# Nanobody variants against an Xcc1710-like domain-containing protein

The target is the Xcc1710-like domain-containing protein from a Gammaproteobacteria bacterium.

Target sequence: MKFTLESSSRVNLIRAYSAAEVRVGEQSVRRSCIVTADALITDWEPLSFAEFSAAHLEPLLALQPELVLLGTGPTQRFPSAALRSAFTARGVGLEAMDLGAACRTFNILVQEERRVAAALFFI

Starting nanobody, numbered sequentially rather than by an antibody scheme: EVQLVESGGGLVQAGGSLRLFCAASGFTFSDDVDAWLRQAPGKRREWVALITDSGFTIYAKSVKDRFTISRDNAKNTVSLQMNSLKPEDTAIYFCAKYYAEDGELEESWGQGTQVTVSS

All structures and binding effects here are computed predictions, with no experimental measurement behind them.

## 1. A100V + L105I

In the binder's CDR3, Ala100 rests against target Tyr17. Leu105 makes a backbone hydrogen bond with target Arg15 and contacts Arg15, Ala16, Tyr17, Cys103 and Arg104. The variant scores level with the starting design, which remains the current lead. Val100 and Ile105 keep most of these contacts, suggesting room for similar aliphatic groups, although binder Gly103 loses its backbone bond to target Tyr17.

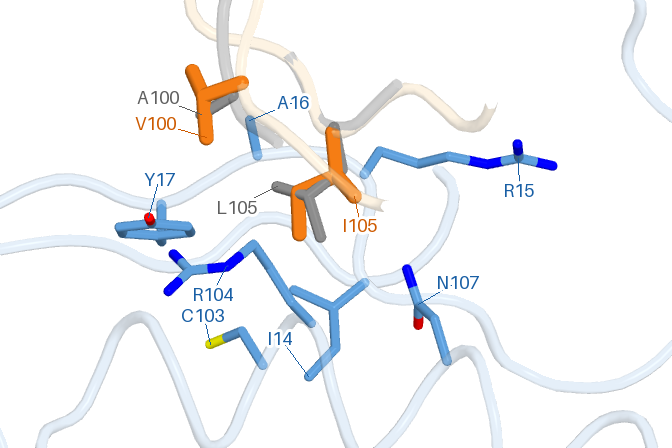
L105I + A100V, with old side chains in gray, new ones in orange, and target residues including Arg15, Tyr17 and Arg104 in blue. Here and below, any dashes link polar atoms that lie close in one sampled model; only those that persist from model to model count as bonds in the text.

## 2. D32F + Y98M

Binder Asp32 in CDR1 only grazes target Arg104, while Tyr98 in CDR3 lies against the helix residues Arg104 and Ile108. The predicted effect is positive, and the variant becomes the current lead. Phe32 stays peripheral, but Met98 adds target Leu5 and Asn107. Binder Ala35 reaches Ile108, and Asp53 gains a salt bridge to Arg104 as Asp31 loses its bond there. Flexible methionine may fit the helix better, though neither replacement is tested alone.

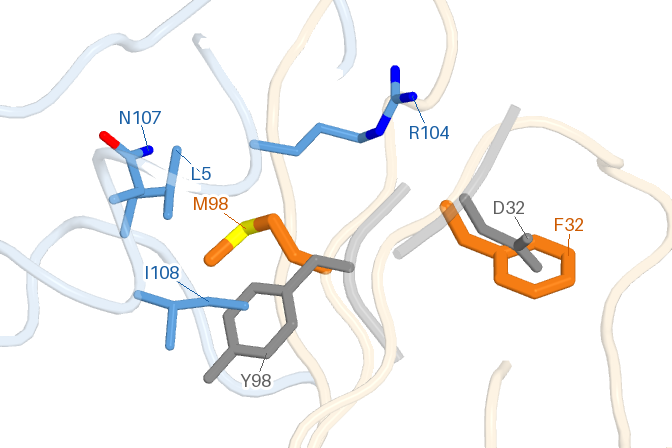
Y98M + D32F beside target Leu5, Arg104, Asn107 and Ile108.

## 3. F32S + E107D

Binder Phe32 has marginal contact with target Arg104, and Glu107 in CDR3 leans on target Phe3 and Leu5. Predicted binding is essentially unchanged, so the current lead stays. Ser32 is equally marginal, and the shorter Asp107 only skims the target. Gains elsewhere, including a salt bridge from binder Arg44 to target Glu113, may offset the lost packing.

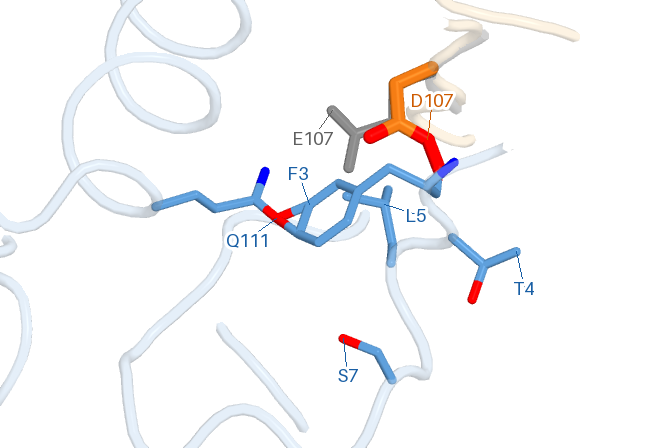
E107D near target Phe3, Leu5 and Gln111.

## 4. V33G + E107W

Val33 in the binder's CDR1 contacts target Arg104 and Ile108, while Glu107 meets Phe3 and Leu5. This variant scores below the current lead. Trp107 reaches target Leu5, Asn107 and Ile108, but Gly33 hardly engages the helix, and binder Ala35, Leu37 and Leu50 lose contacts. Removing the side chain at 33 plausibly loosens this patch, though the bulky tryptophan could also contribute.

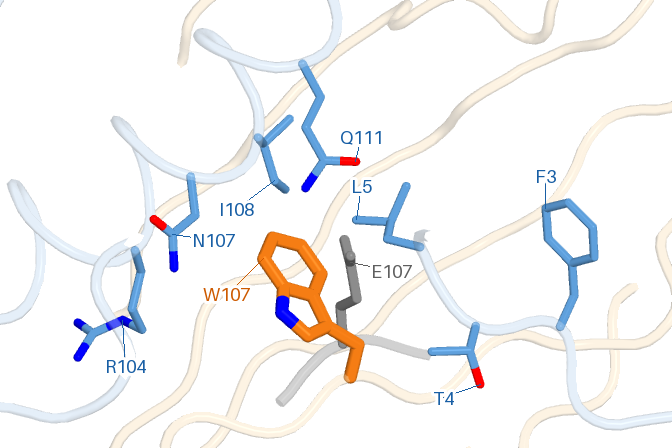
E107W among target Phe3, Leu5, Asn107 and Ile108.

## 5. D31S + V33T

Binder Asp31 sits at the fringe of target Arg104, and Val33 touches Arg104 and Ile108. The pair is predicted to strengthen binding and is carried forward. Ser31 remains at the fringe, whereas Thr33 hydrogen-bonds to Arg104, and binder Trp47 gains contact with target Arg114. Threonine keeps valine's branched shape while adding a hydroxyl, which probably suits this partly polar helix face, although Ser31 may share the credit.

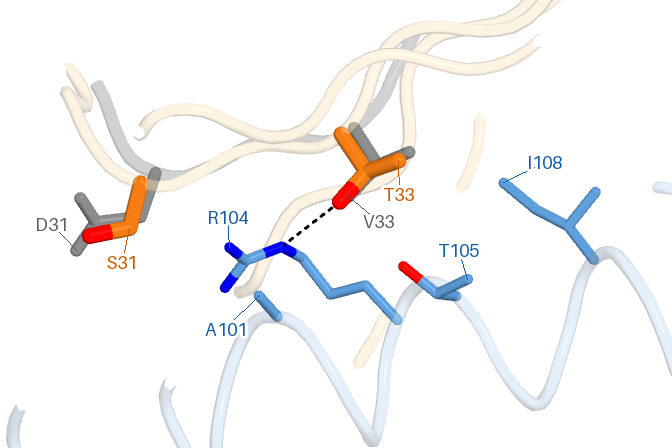
V33T + D31S facing target Ala101, Arg104, Thr105 and Ile108.

## 6. S31P + T33L

Binder Ser31 brushes target Arg104, the residue to which Thr33 is hydrogen-bonded. The predicted effect is negative, and both replacements are dropped. Leu33 lies against target Arg104 and Thr105 without a hydrogen bond, and Pro31 adds no contact. Losing the hydroxyl is a likely cost, and proline may also constrain CDR1.

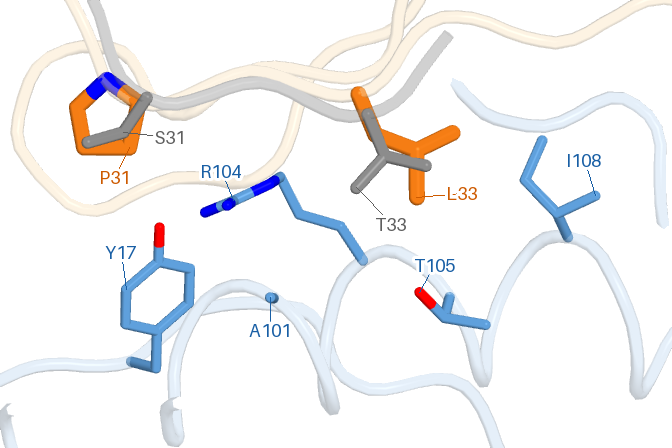
T33L + S31P with target Tyr17, Arg104, Thr105 and Ile108.

## 7. F32L + L105V

Binder Phe32 scarcely reaches target Arg104. Leu105 nestles among target Ile14, Arg15, Tyr17 and Arg104, bonding to the Arg15 backbone. Together the replacements are predicted to weaken binding. Leu32 stays peripheral, while Val105 keeps the backbone bond but loses Ile14 and Arg104. Valine seems too short for a site that isoleucine fills adequately in variant 1.

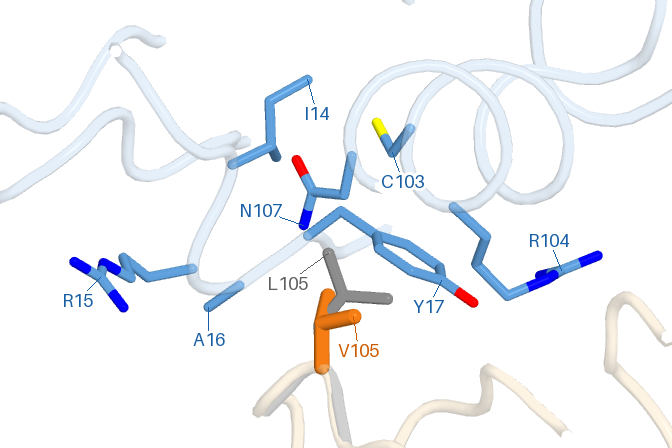
L105V surrounded by target Ile14, Arg15, Tyr17 and Arg104.

## 8. T33I + F56W

Binder Thr33 bonds to target Arg104, and Phe56 in CDR2 rests on target Met97. The variant scores far below the current lead. Ile33 touches Arg104 without bonding, and Trp56 only skirts target Gln76, Glu95 and Ala96. Binder Met98 and Trp109 also lose their respective contacts with Arg104 and Phe3. Both replaced positions give up an interaction, so either could drive the decline.

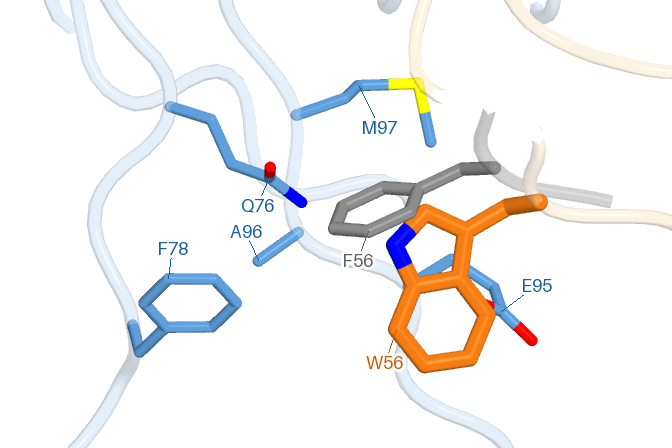
F56W near target Gln76, Glu95, Ala96 and Met97.

## 9. L50I + T52F

In the binder's CDR2, Leu50 contacts target Thr105 and Leu109, and Thr52 contacts Ala101. Here the predicted effect is negative. Phe52 spreads across target Met97, Ala101 and Thr105, but Ile50 nearly loses the helix, and framework residues Trp47 and Trp109 shed contacts. The added ring apparently cannot compensate, or may itself displace the binder.

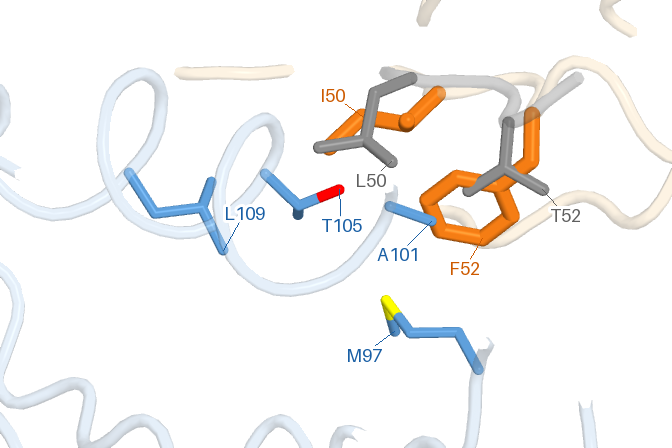
T52F + L50I opposite target Met97, Ala101, Thr105 and Leu109.

## 10. T33V + E107W

The current lead has Thr33 bonded to target Arg104 and Glu107 against target Leu5. Replacing both is predicted to weaken binding. Val33, Trp107 and binder Ala35 all gain contact with target Ile108, but the hydrogen bond from position 33 disappears. Extra nonpolar contact seems a poor substitute, though, as in variant 4, the tryptophan's own effect is unresolved.

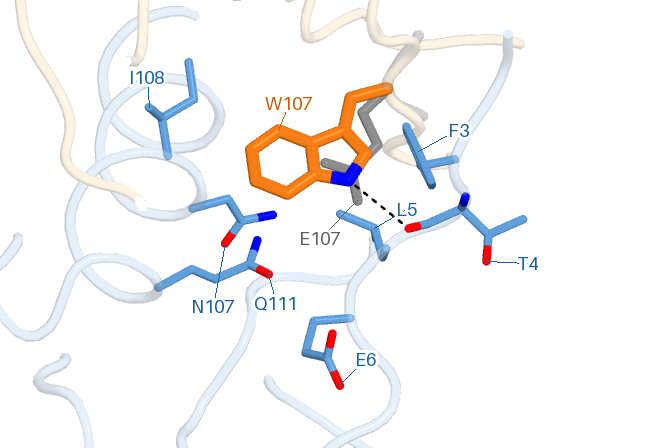
E107W alongside target Phe3, Leu5 and Ile108.

## 11. D53L + E107Y

Asp53 in the binder's CDR2 forms a salt bridge with target Arg104 but lies near the like-charged Asp98. Binder Glu107 touches target Leu5. The combination scores below the current lead. Leu53 finds no stable partner, while Tyr107 keeps Leu5 and adds a backbone bond with target Phe3. Leucine may be ill suited to these charged surroundings, or an aromatic at 107 may carry a cost.

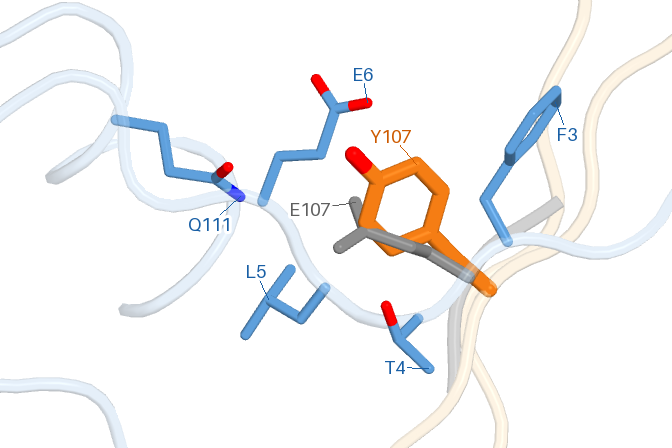
E107Y next to target Phe3, Thr4 and Leu5.

## 12. F32S + E107R

Binder Phe32 is only loosely associated with target Arg104, and Glu107 sits against Leu5. The predicted effect is neutral, and neither replacement is kept. Ser32 remains peripheral, and Arg107 hydrogen-bonds to target Gln111. Binder Thr33 gains a bond to target Thr105 while Trp109 loses Phe3, so gains and losses may cancel.

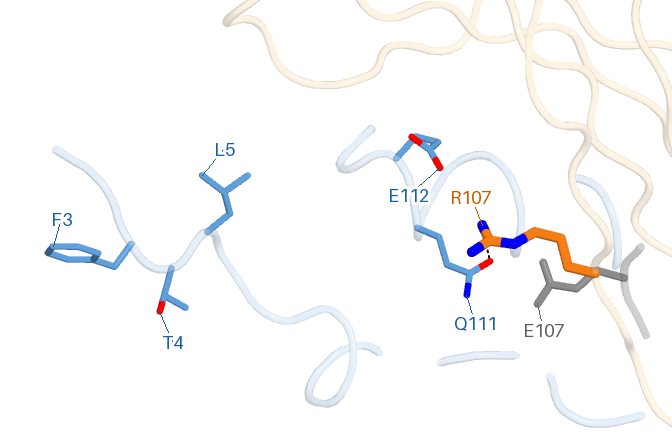
E107R with target Leu5, Gln111 and Glu112.

## 13. F32S + F56W

Binder Phe32 grazes target Arg104, while Phe56 lies on Met97. The variant scores above the current lead and takes its place. Ser32 and Trp56 make only slight contact, with Arg104 and Glu95 respectively, so their own contacts do not explain the gain. Elsewhere, binder Thr33 switches its hydrogen bond from target Arg104 to Thr105, and Ala35 regains Ile108. Since F56W is acceptable here, the decline in variant 8 more likely reflects T33I or that particular pairing.

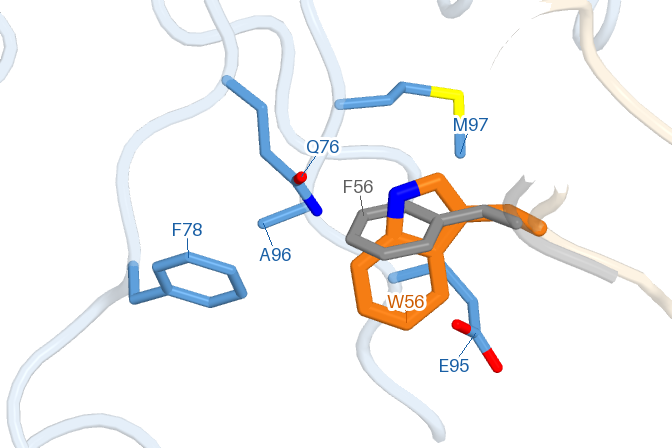
F56W beside target Phe78, Glu95 and Met97.

## 14. D53Y + Y99W

Binder Asp53 pairs with target Arg104 close to Asp98, and Tyr99 in CDR3 just reaches Arg104. The variant scores about the same as the current lead, which is retained. Both new rings merely brush Arg104. Binder Ile58 and Met98 gain contacts, while Trp47 and Trp109 lose some. The salt bridge appears dispensable, perhaps because removing the charge also relieves repulsion from Asp98.

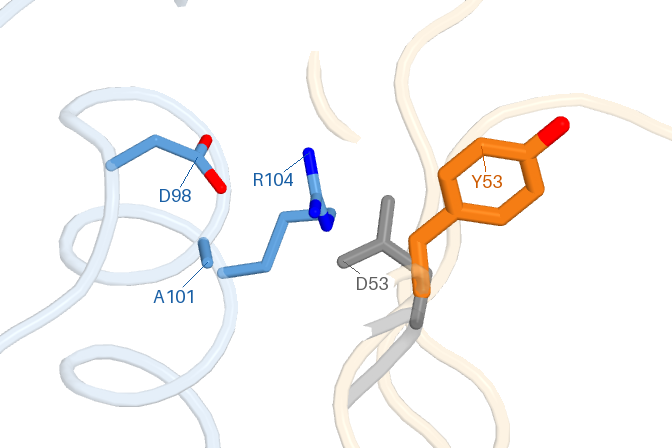
D53Y facing target Asp98, Ala101 and Arg104.

## 15. D102P + L105R

Asp102 in the binder's CDR3 has no lasting target contact, whereas Leu105 sits among target Ile14, Arg15, Tyr17 and Arg104. The predicted effect is strongly negative. The binder can no longer be placed reliably, so new contacts cannot be assigned. Arginine would bring positive charge between target arginines, and proline could distort the loop, but both explanations are conjecture.

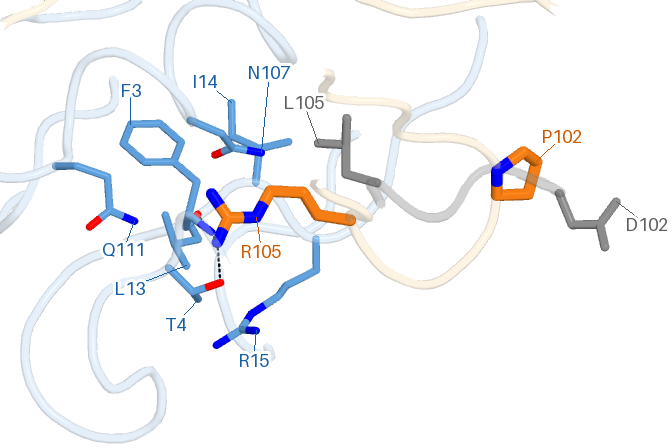
L105R + D102P with target Phe3, Ile14, Arg15 and Asn107.

## 16. T33V + W56F

Binder Thr33 now bonds to target Thr105 and also touches Ile108, while Trp56 lightly meets Glu95. Restoring both starting residues is predicted to weaken binding greatly. Val33 contacts Arg104 and Ile108, and Phe56 settles against Glu95, but the Thr105 bond is gone. This again suggests that the hydroxyl matters, although the smaller ring at 56 may contribute.

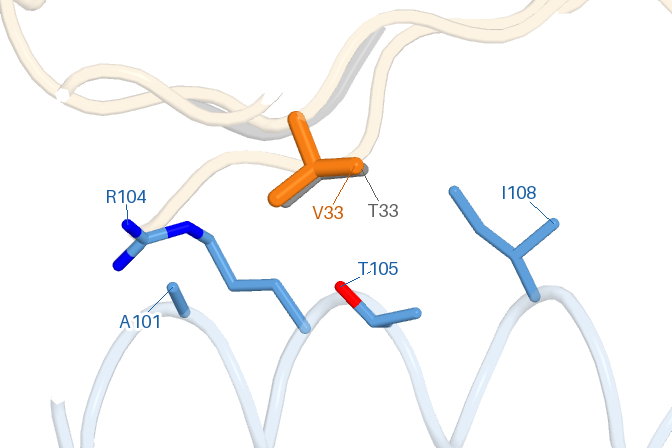
T33V against target Arg104, Thr105 and Ile108.

## 17. S31D + T33I

Binder Ser31 lies at the edge of target Arg104, and Thr33 engages Thr105 and Ile108. This pair scores far below the current lead. Asp31 stays marginal, while Ile33 contacts Arg104 and Ile108 without bonding to Thr105. Binder Ala35 loses Ile108, and Trp47 loses its backbone bond to target Glu112. A larger, nonpolar group at 33 may unsettle the fit along the helix.

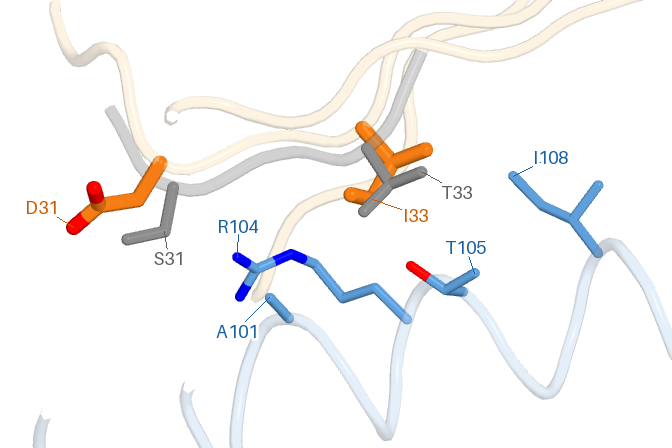
T33I + S31D near target Ala101, Arg104, Thr105 and Ile108.

## 18. D53N + M98F

Binder Asp53 bridges to target Arg104 beside the negatively charged Asp98, and binder Met98 contacts Leu5, Arg104 and Ile108. The predicted effect is positive, and both replacements are kept. Asn53 hydrogen-bonds to both Asp98 and Arg104. Binder Phe98 contacts only Ile108, which Trp47 now also reaches. A neutral amide plausibly removes repulsion while preserving polar contact, though its contribution cannot be separated from that of Phe98.

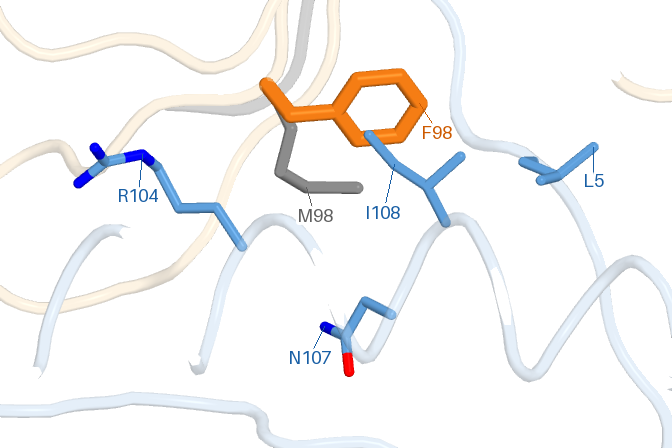
M98F among target Leu5, Arg104, Asn107 and Ile108.

## Final design

Variant 18 is the best overall. It carries D31S + D32S + V33T + D53N + F56W + Y98F relative to the starting nanobody, scores far above it, and has a confidently predicted interface.

Final sequence: EVQLVESGGGLVQAGGSLRLFCAASGFTFSSSTDAWLRQAPGKRREWVALITNSGWTIYAKSVKDRFTISRDNAKNTVSLQMNSLKPEDTAIYFCAKFYAEDGELEESWGQGTQVTVSS

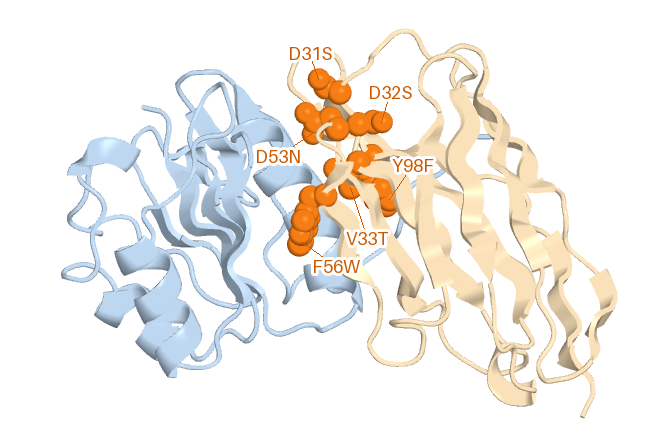
The final complex, with the target in pale blue, the binder in pale orange, and side chains that differ from the start as orange spheres.

## What this target wants from a binder

The predictions favor polar and nonpolar groups matched to the target helix spanning Ala101 to Glu112. Because all replacements come in pairs, preferences at single positions are inferences. The most consistent is threonine at binder position 33, bonding to target Thr105 or Arg104: every variant that trades it for valine, isoleucine or leucine scores lower. Asparagine suits position 53, between the opposite charges of target Asp98 and Arg104. Binder Trp47, Leu50 and Phe98 cover the nonpolar patch at Ile108 and Leu109. With Thr33 present, tryptophan suits position 56, where in the final model it contacts target Leu69 and Met97 and bonds to Glu95.

In CDR3, the models favor backbone bonds from Gly103 and Leu105 to target Tyr17 and Arg15, with a leucine-sized aliphatic side chain at 105. Binder Glu107 and Trp109 hold the target's N-terminal segment. Salt bridges link binder Glu101 and Glu106 to target Lys2, Glu104 to Arg23, and Arg44 to Glu113. Positions 31 and 32 make little contact and accept serine.

The predictions disfavor variants carrying glycine at 33, valine at 105, an aromatic at 107, L50I + T52F and especially D102P + L105R. Added bulk and new contacts do not reliably improve predicted binding when they come at the cost of a well-placed hydrogen bond or existing packing.